Researcher: Which surface of the target does the binder cover? The target is a hemerythrin-like domain-containing protein from Streptomycetaceae, and the design is an 89-residue minibinder.

Target: MGRERADVIAELSADHRGVQRLFDRIRSAAPGSAERGDLVAEVTVELVRHSEAEREYLYPAVRERVVGGAALADKELADHARVERVLDALTHREPDDPDFDELLLTLVTEVTEHATDEEQRLFPKLLAVCPPGTLRELGEKVRSAKRTAPTRPHPGAPDTPPVNKLVAPGTAVSDRLRDLLGRRGRR

Starting design: NPNDNSPELKKFIKELIAALEELVKKVKEVKTKKDLKAVKKQGKQIKKFVRREVKKLGVSEKKAKEVRNFAQAIIFSKLSGKVMEYYSQ

Predicted complex (target, then binder):
Amino acid sequence: MGRERADVIAELSADHRGVQRLFDRIRSAAPGSAERGDLVAEVTVELVRHSEAEREYLYPAVRERVVGGAALADKELADHARVERVLDALTHREPDDPDFDELLLTLVTEVTEHATDEEQRLFPKLLAVCPPGTLRELGEKVRSAKRTAPTRPHPGAPDTPPVNKLVAPGTAVSDRLRDLLGRRGRR
Amino acid sequence: NPNDNSPELKKFIKELIAALEELVKKVKEVKTKKDLKAVKKQGKQIKKFVRREVKKLGVSEKKAKEVRNFAQAIIFSKLSGKVMEYYSQ
Repeated sequence: MGRERADVIAELSADHRGVQRLFDRIRSAAPGSAERGDLVAEVTVELVRHSEAEREYLYPAVRERVVGGAALADKELADHARVERVLDALTHREPDDPDFDELLLTLVTEVTEHATDEEQRLFPKLLAVCPPGTLRELGEKVRSAKRTAPTRPHPGAPDTPPVNKLVAPGTAVSDRLRDLLGRRGRR
Repeated sequence: NPNDNSPELKKFIKELIAALEELVKKVKEVKTKKDLKAVKKQGKQIKKFVRREVKKLGVSEKKAKEVRNFAQAIIFSKLSGKVMEYYSQ
């Protein structure tokens, strides 16, 4: 027997881990930087592809097979609508706009909560009723859909101050603000 | 722009530092989803405070952007990390 191919649950869970890694990279990129903007464009592509595959294959299977599945799917679709509005708003902002990071915090929050809800509530319910062969078939369909789905990446754009020590975890805020007030350049 | 180094700006920065330090303290104390919601709201209030005060103080746009970006970076860094940590439990 060859190596098992990922079923739909494993495939979509892996997507959630990939998005988490992109969020960590976004958090590590300098505020306002082109790098942060490029990473947001990258996570946008991944989220659009992932969400389309869920809408096309996952949620119809939940509606069909899970008791109360229509309401479960509708809740997840409402999450998608909120996330899409945030992504759209991000595409209309420069990375150094103060509203960009507020929208980005909203994105991280909504996506993380949505993914957790799927993994802890939705996926177990589907697993309990869906034959393993059907889960594998859905996995193949999701993989194929993601390869061929149209995407609309948002290119990162404009310049920002270089990465510096203005923001570091656990460092005293007053030291960074003193740098901001009294000095521009660091080496 | 002389307002970029005024005593009034320095006083405001001290107030901003105190507010950001309080936010950081509250973020460390987050235990519930209600706590997450509260610290997110607190972050928005700090952002509004900064925008209002830099306009009132008449600092240059460059200085205003620097102050806003600094506050925003702290807020995003701390809150996004806590959100991801909370849901990974």

Modeller: It starts across a helical face, an adjoining acidic loop and a stretch near the target's C-terminus. All structures and outcomes here are computed rather than measured, and real binding may differ. Each step changes the parent, the best design so far.

Researcher: Do K44I and K63L leave the binder binding better or worse than the parent?

Modeller: Neither; predicted binding is about equal. In binder helix 2, I44 loses the lysine's faint contact with target E102. In helix 3, L63 rests against target R184, whereas K63 grazed target L181. The parent stays.

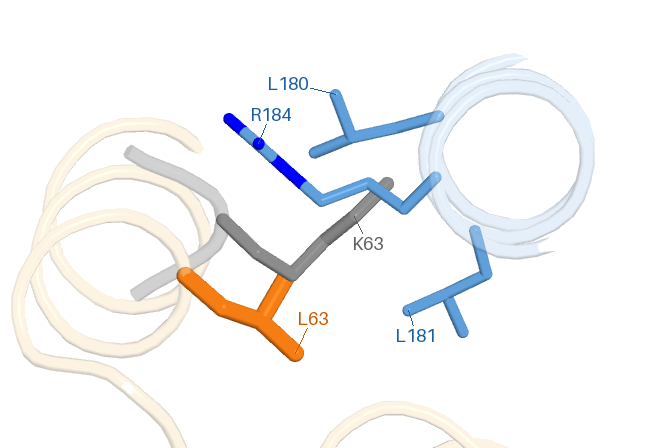
K63L near target L180, L181 and R184, with the old side chain gray, the new one orange and target residues blue. In every panel, a dashed line is a polar contact in that particular model; a bond that most other predictions lack is treated as absent in the text.

Researcher: Would K44Y with K65F count as affinity-maturing?

Modeller: No, the pair erodes predicted affinity and is dropped. Position 44 still only brushes target E102. In helix 3, phenylalanine cannot keep K65's salt bridge to target D96, and that loss is the likelier cause. Binder Q72 also stops resting against target P98.

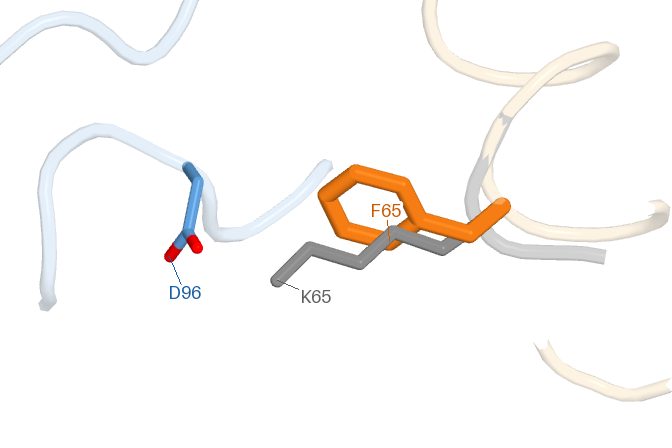
K65F beside target D96.

Researcher: Could G81Y cost the binder some grip?

Modeller: Yes, the modelled grip loosens greatly, so glycine stays. This helix 3 position goes from skimming target R27 to pressing a ring against it. The binder shifts, and although its F76 gains target I26, its S77 and S80 lose their hydrogen bonds to R27. There seems to be too little room for tyrosine.

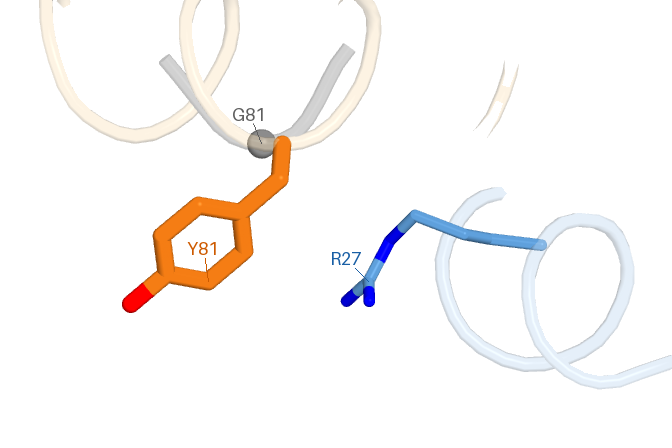
G81Y beside target R27.

Researcher: Does Q89Y leave the binder holding the target better or worse than the parent?

Modeller: Neither, by prediction, and the parent stands. The binder's last residue hardly reaches target Q120 as glutamine, and finds no lasting partner as tyrosine.

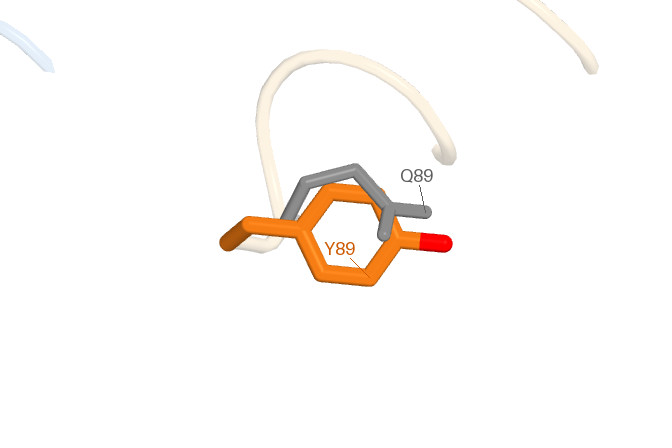
Q89Y, with no target residue close enough to draw.

Researcher: Would L20M mature affinity?

Modeller: Yes, predicted affinity improves, making this the parent. Both side chains lie against target V173 from helix 1, though flexible methionine may fit more easily. Elsewhere, binder K40 gains target T109 and binder Q72 eases off target P98. These contacts don't clearly explain the gain.

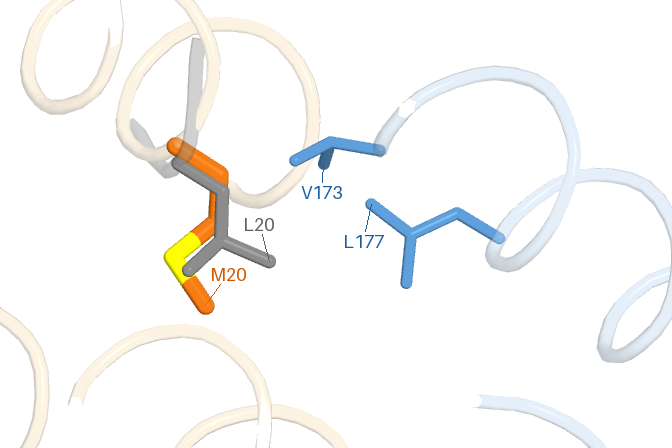
L20M near target V173 and L177.

Researcher: Could I17W with V83H loosen the grip?

Modeller: Yes, severely in the prediction, so neither is kept. In helix 1, I17 lay against target L177; W17 instead meets target R27, D101 and L104, with the binder docked differently. In helix 3, H83 loses valine's contacts with target T109 and T112. Either tryptophan's bulk or histidine's polarity could be responsible.

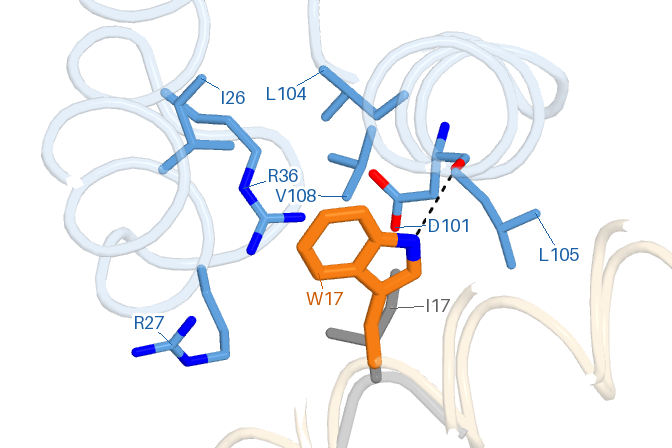
I17W near target R27, D101 and L104, with the old binder laid onto the new pose.

Researcher: Tell me whether K65S binds better or worse than the parent.

Modeller: It is predicted to bind worse, so lysine stays. Short, uncharged serine loses the salt bridge to target D96, and binder N69 loses its hydrogen bond to that residue's backbone. Together with the phenylalanine variant, this suggests that positive charge matters here.

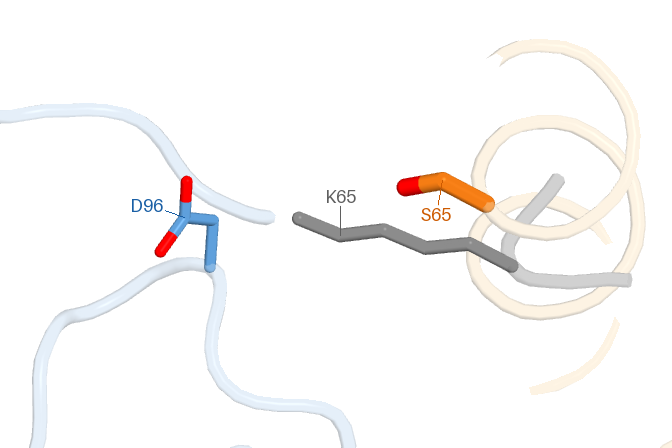
K65S beside target D96.

Researcher: Is K47R an affinity-maturing change?

Modeller: No, computed affinity stays flat, and the parent remains. From helix 2, arginine keeps lysine's salt bridges to target D99 and E102. It adds a hydrogen bond to the backbone of target P98, perhaps offset by the one lost between binder N69 and target D96.

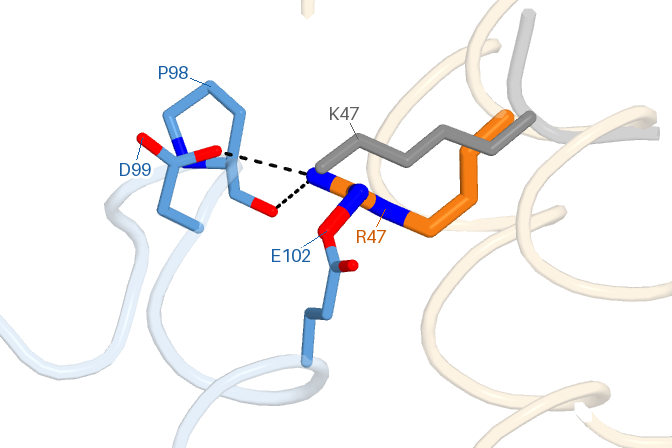
K47R with target P98, D99 and E102.

Researcher: Might L16H and E66D cost some grip?

Modeller: Yes, the expected grip is far weaker, and both are discarded. L16 in helix 1 and E66 in helix 3 only graze target L177 and L180, respectively. The variant cannot be placed reliably, so contacts offer no explanation. Histidine might disturb the binder's own fold, but neither change is seen alone.

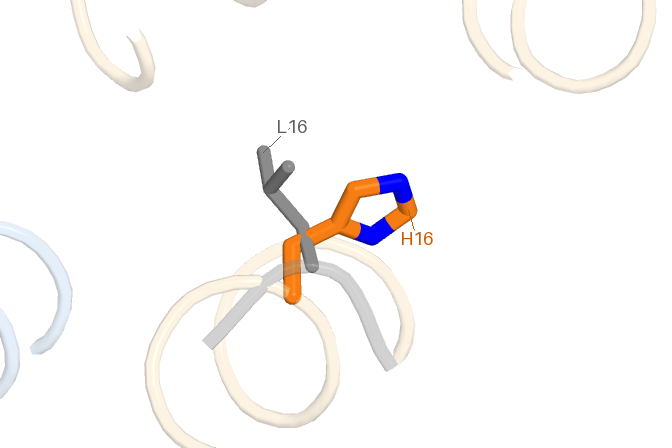
L16H laid onto the earlier design's pose, with no target residue close enough to draw.

Researcher: With K47Y and Q72S, does the design bind the target better or worse than the parent?

Modeller: Better, as modelled, and both join the parent. Y47 gives up the salt bridges to target D99 and E102 and lies against target D101 and E102. In helix 3, Q72 touched those same residues; the smaller S72 meets target P31 and hydrogen-bonds to D101. The binder shifts, its R51 switching salt bridges from target D99 to E102. Serine may make room for the ring, but the credit belongs to the pair.

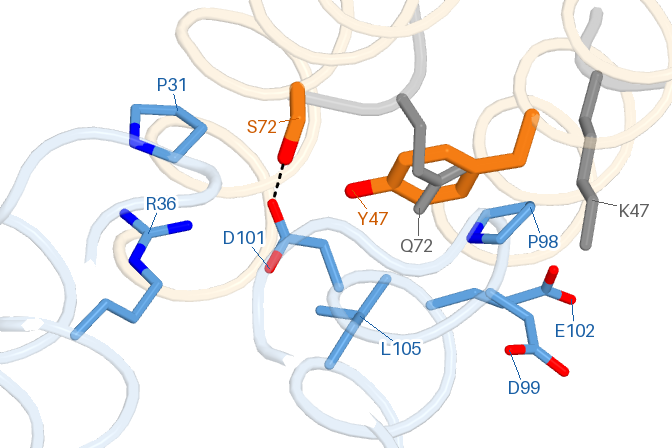
Q72S and K47Y near target P31, D99, D101 and E102.

Researcher: Would you call P2D affinity-maturing?

Modeller: No, predicted affinity is level, so proline stays. Neither residue in this N-terminal loop holds a contact with the target.

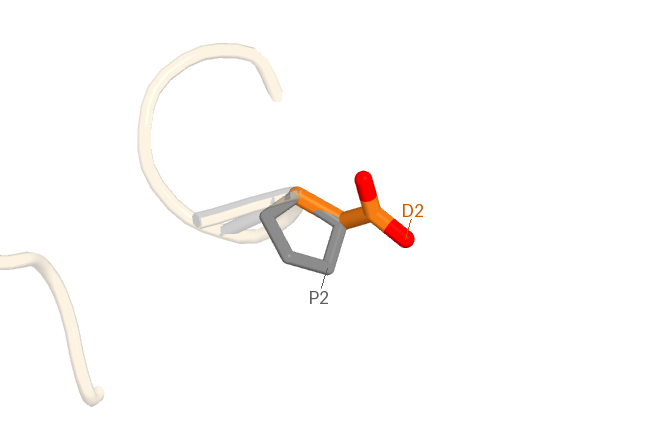
P2D, with the old binder laid onto the new pose and no target residue close enough to draw.

Researcher: Could R68K with L79P weaken the hold?

Modeller: Yes, the computed hold weakens sharply, and the parent stands. In helix 3, R68 hydrogen-bonds to the backbone of target D96 and touches target P98, while L79 meets target L105. The variant has no dependable placement. Proline lacks the backbone hydrogen a helix needs, making it the likelier culprit.

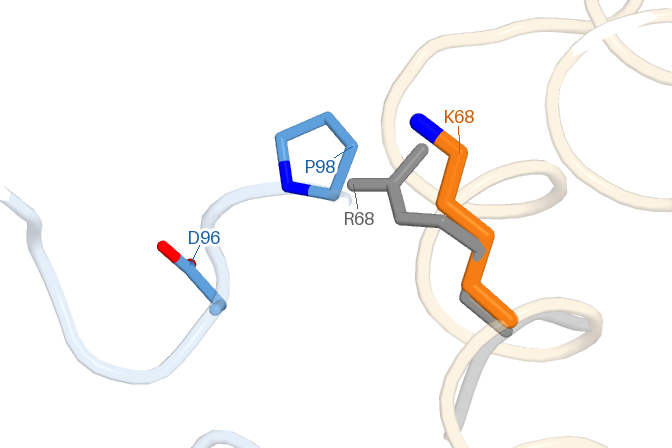
R68K near target D96 and P98, with the variant laid onto the earlier design's pose.

Researcher: Tell me whether K40I and L79V leave the design binding better or worse than the parent.

Modeller: Predicted binding is better, and both carry forward. In helix 2, K40 touched target T109 and formed a salt bridge with target E113; I40 only skims target L105 and T109. V79 keeps leucine's contact with L105, and binder K48 gains a salt bridge to target E102. Compact nonpolar side chains may let the helices settle better, though their contributions can't be separated.

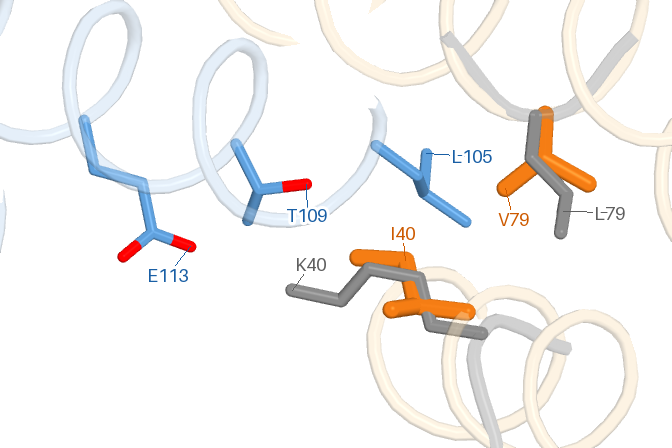
K40I and L79V with target L105, T109 and E113.

Researcher: Would K44Y with S80Y mature affinity?

Modeller: No, modelled affinity erodes badly, and neither is kept. Y44 retains lysine's contacts with target E102 and T106 and adds target L105. In helix 3, Y80 keeps serine's contacts with target R27 and V108 and adds target F23. But the binder shifts, and its F76 loses L105 and V108. The added bulk may lever that ring off its nonpolar patch.

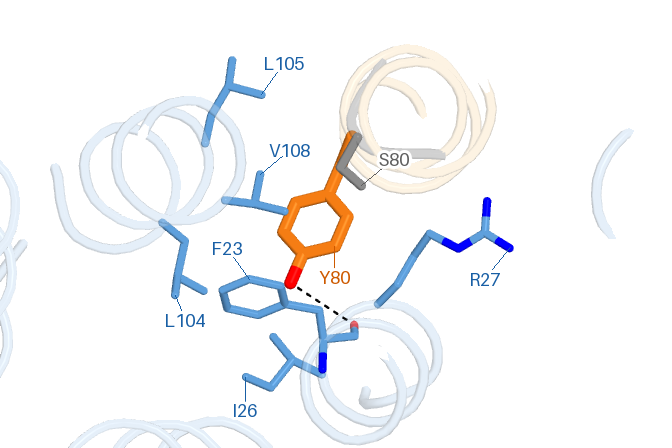
S80Y near target F23, R27 and V108, with the old binder laid onto the new pose.

Researcher: Could T32D and S77D cost any grip?

Modeller: No, the predicted grip stays about as before, and the parent is unchanged. Binder loop position 32 has no stable partner either way. In helix 3, D77 keeps the backbone hydrogen bond to target R27 and adds a salt bridge as the binder shifts. The cost of shedding water from those charges may cancel the benefit.

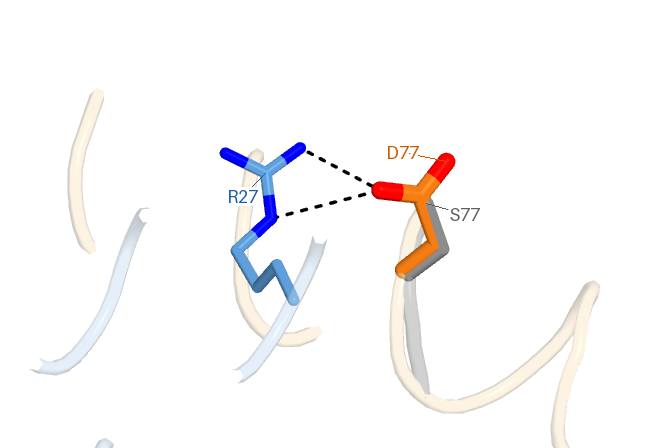
S77D beside target R27, with the old binder laid onto the new pose.

Researcher: Is R68K alone better or worse than the parent?

Modeller: Neither; computed binding is about equal, so arginine stays. Lysine hydrogen-bonds to the target backbone at P95 instead of D96, still touches target P98 and forms a salt bridge with target D101. That tolerance points to L79P as the cause of the earlier loss.

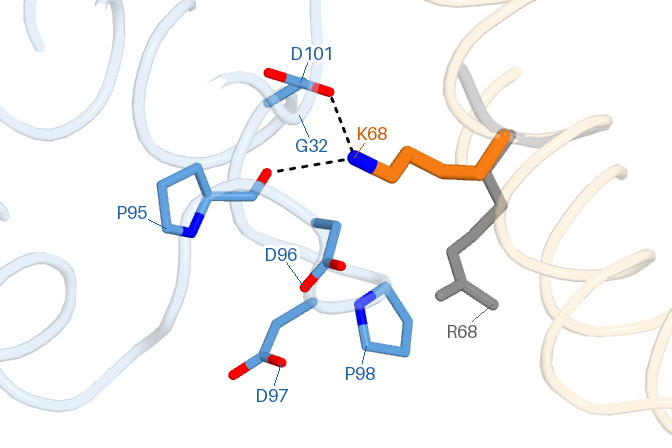
R68K near target P95, D96, P98 and D101, with the old binder laid onto the new pose.

Researcher: Which design ranks best overall?

Modeller: The one carrying L20M, K40I, K47Y, Q72S and L79V, predicted to bind far better than the start through a confidently modelled interface: NPNDNSPELKKFIKELIAAMEELVKKVKEVKTKKDLKAVIKQGKQIYKFVRREVKKLGVSEKKAKEVRNFASAIIFSKVSGKVMEYYSQ

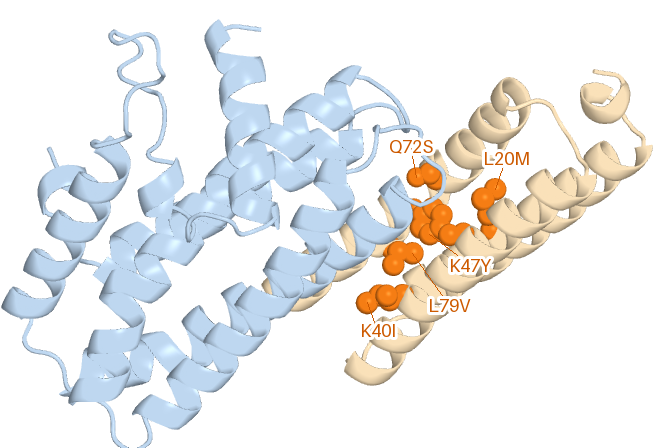
The final complex, target pale blue and binder pale orange, with side chains that differ from the start as orange spheres.

Researcher: What does this target want from a binder?

Modeller: The predictions favor an interface carried by binder helices 2 and 3. On the helical face, they favor nonpolar and aromatic side chains: binder F76 against target I26, L104, L105 and V108, binder V79 against target L105, binder M84 against target F23, and binder V83 and Y87 around target T112.

Along the acidic patch, they favor a positive charge at binder 65 for target D96, with binder K44, K48 and R51 around target E102, and either arginine or lysine at binder 68. Charge isn't needed everywhere, since binder Y47 paired with S72 is preferred beside target D101.

They also favor keeping binder 81 small, and probably 80 too. Bulky rings crowding target R27 and proline within helix 3 look best avoided.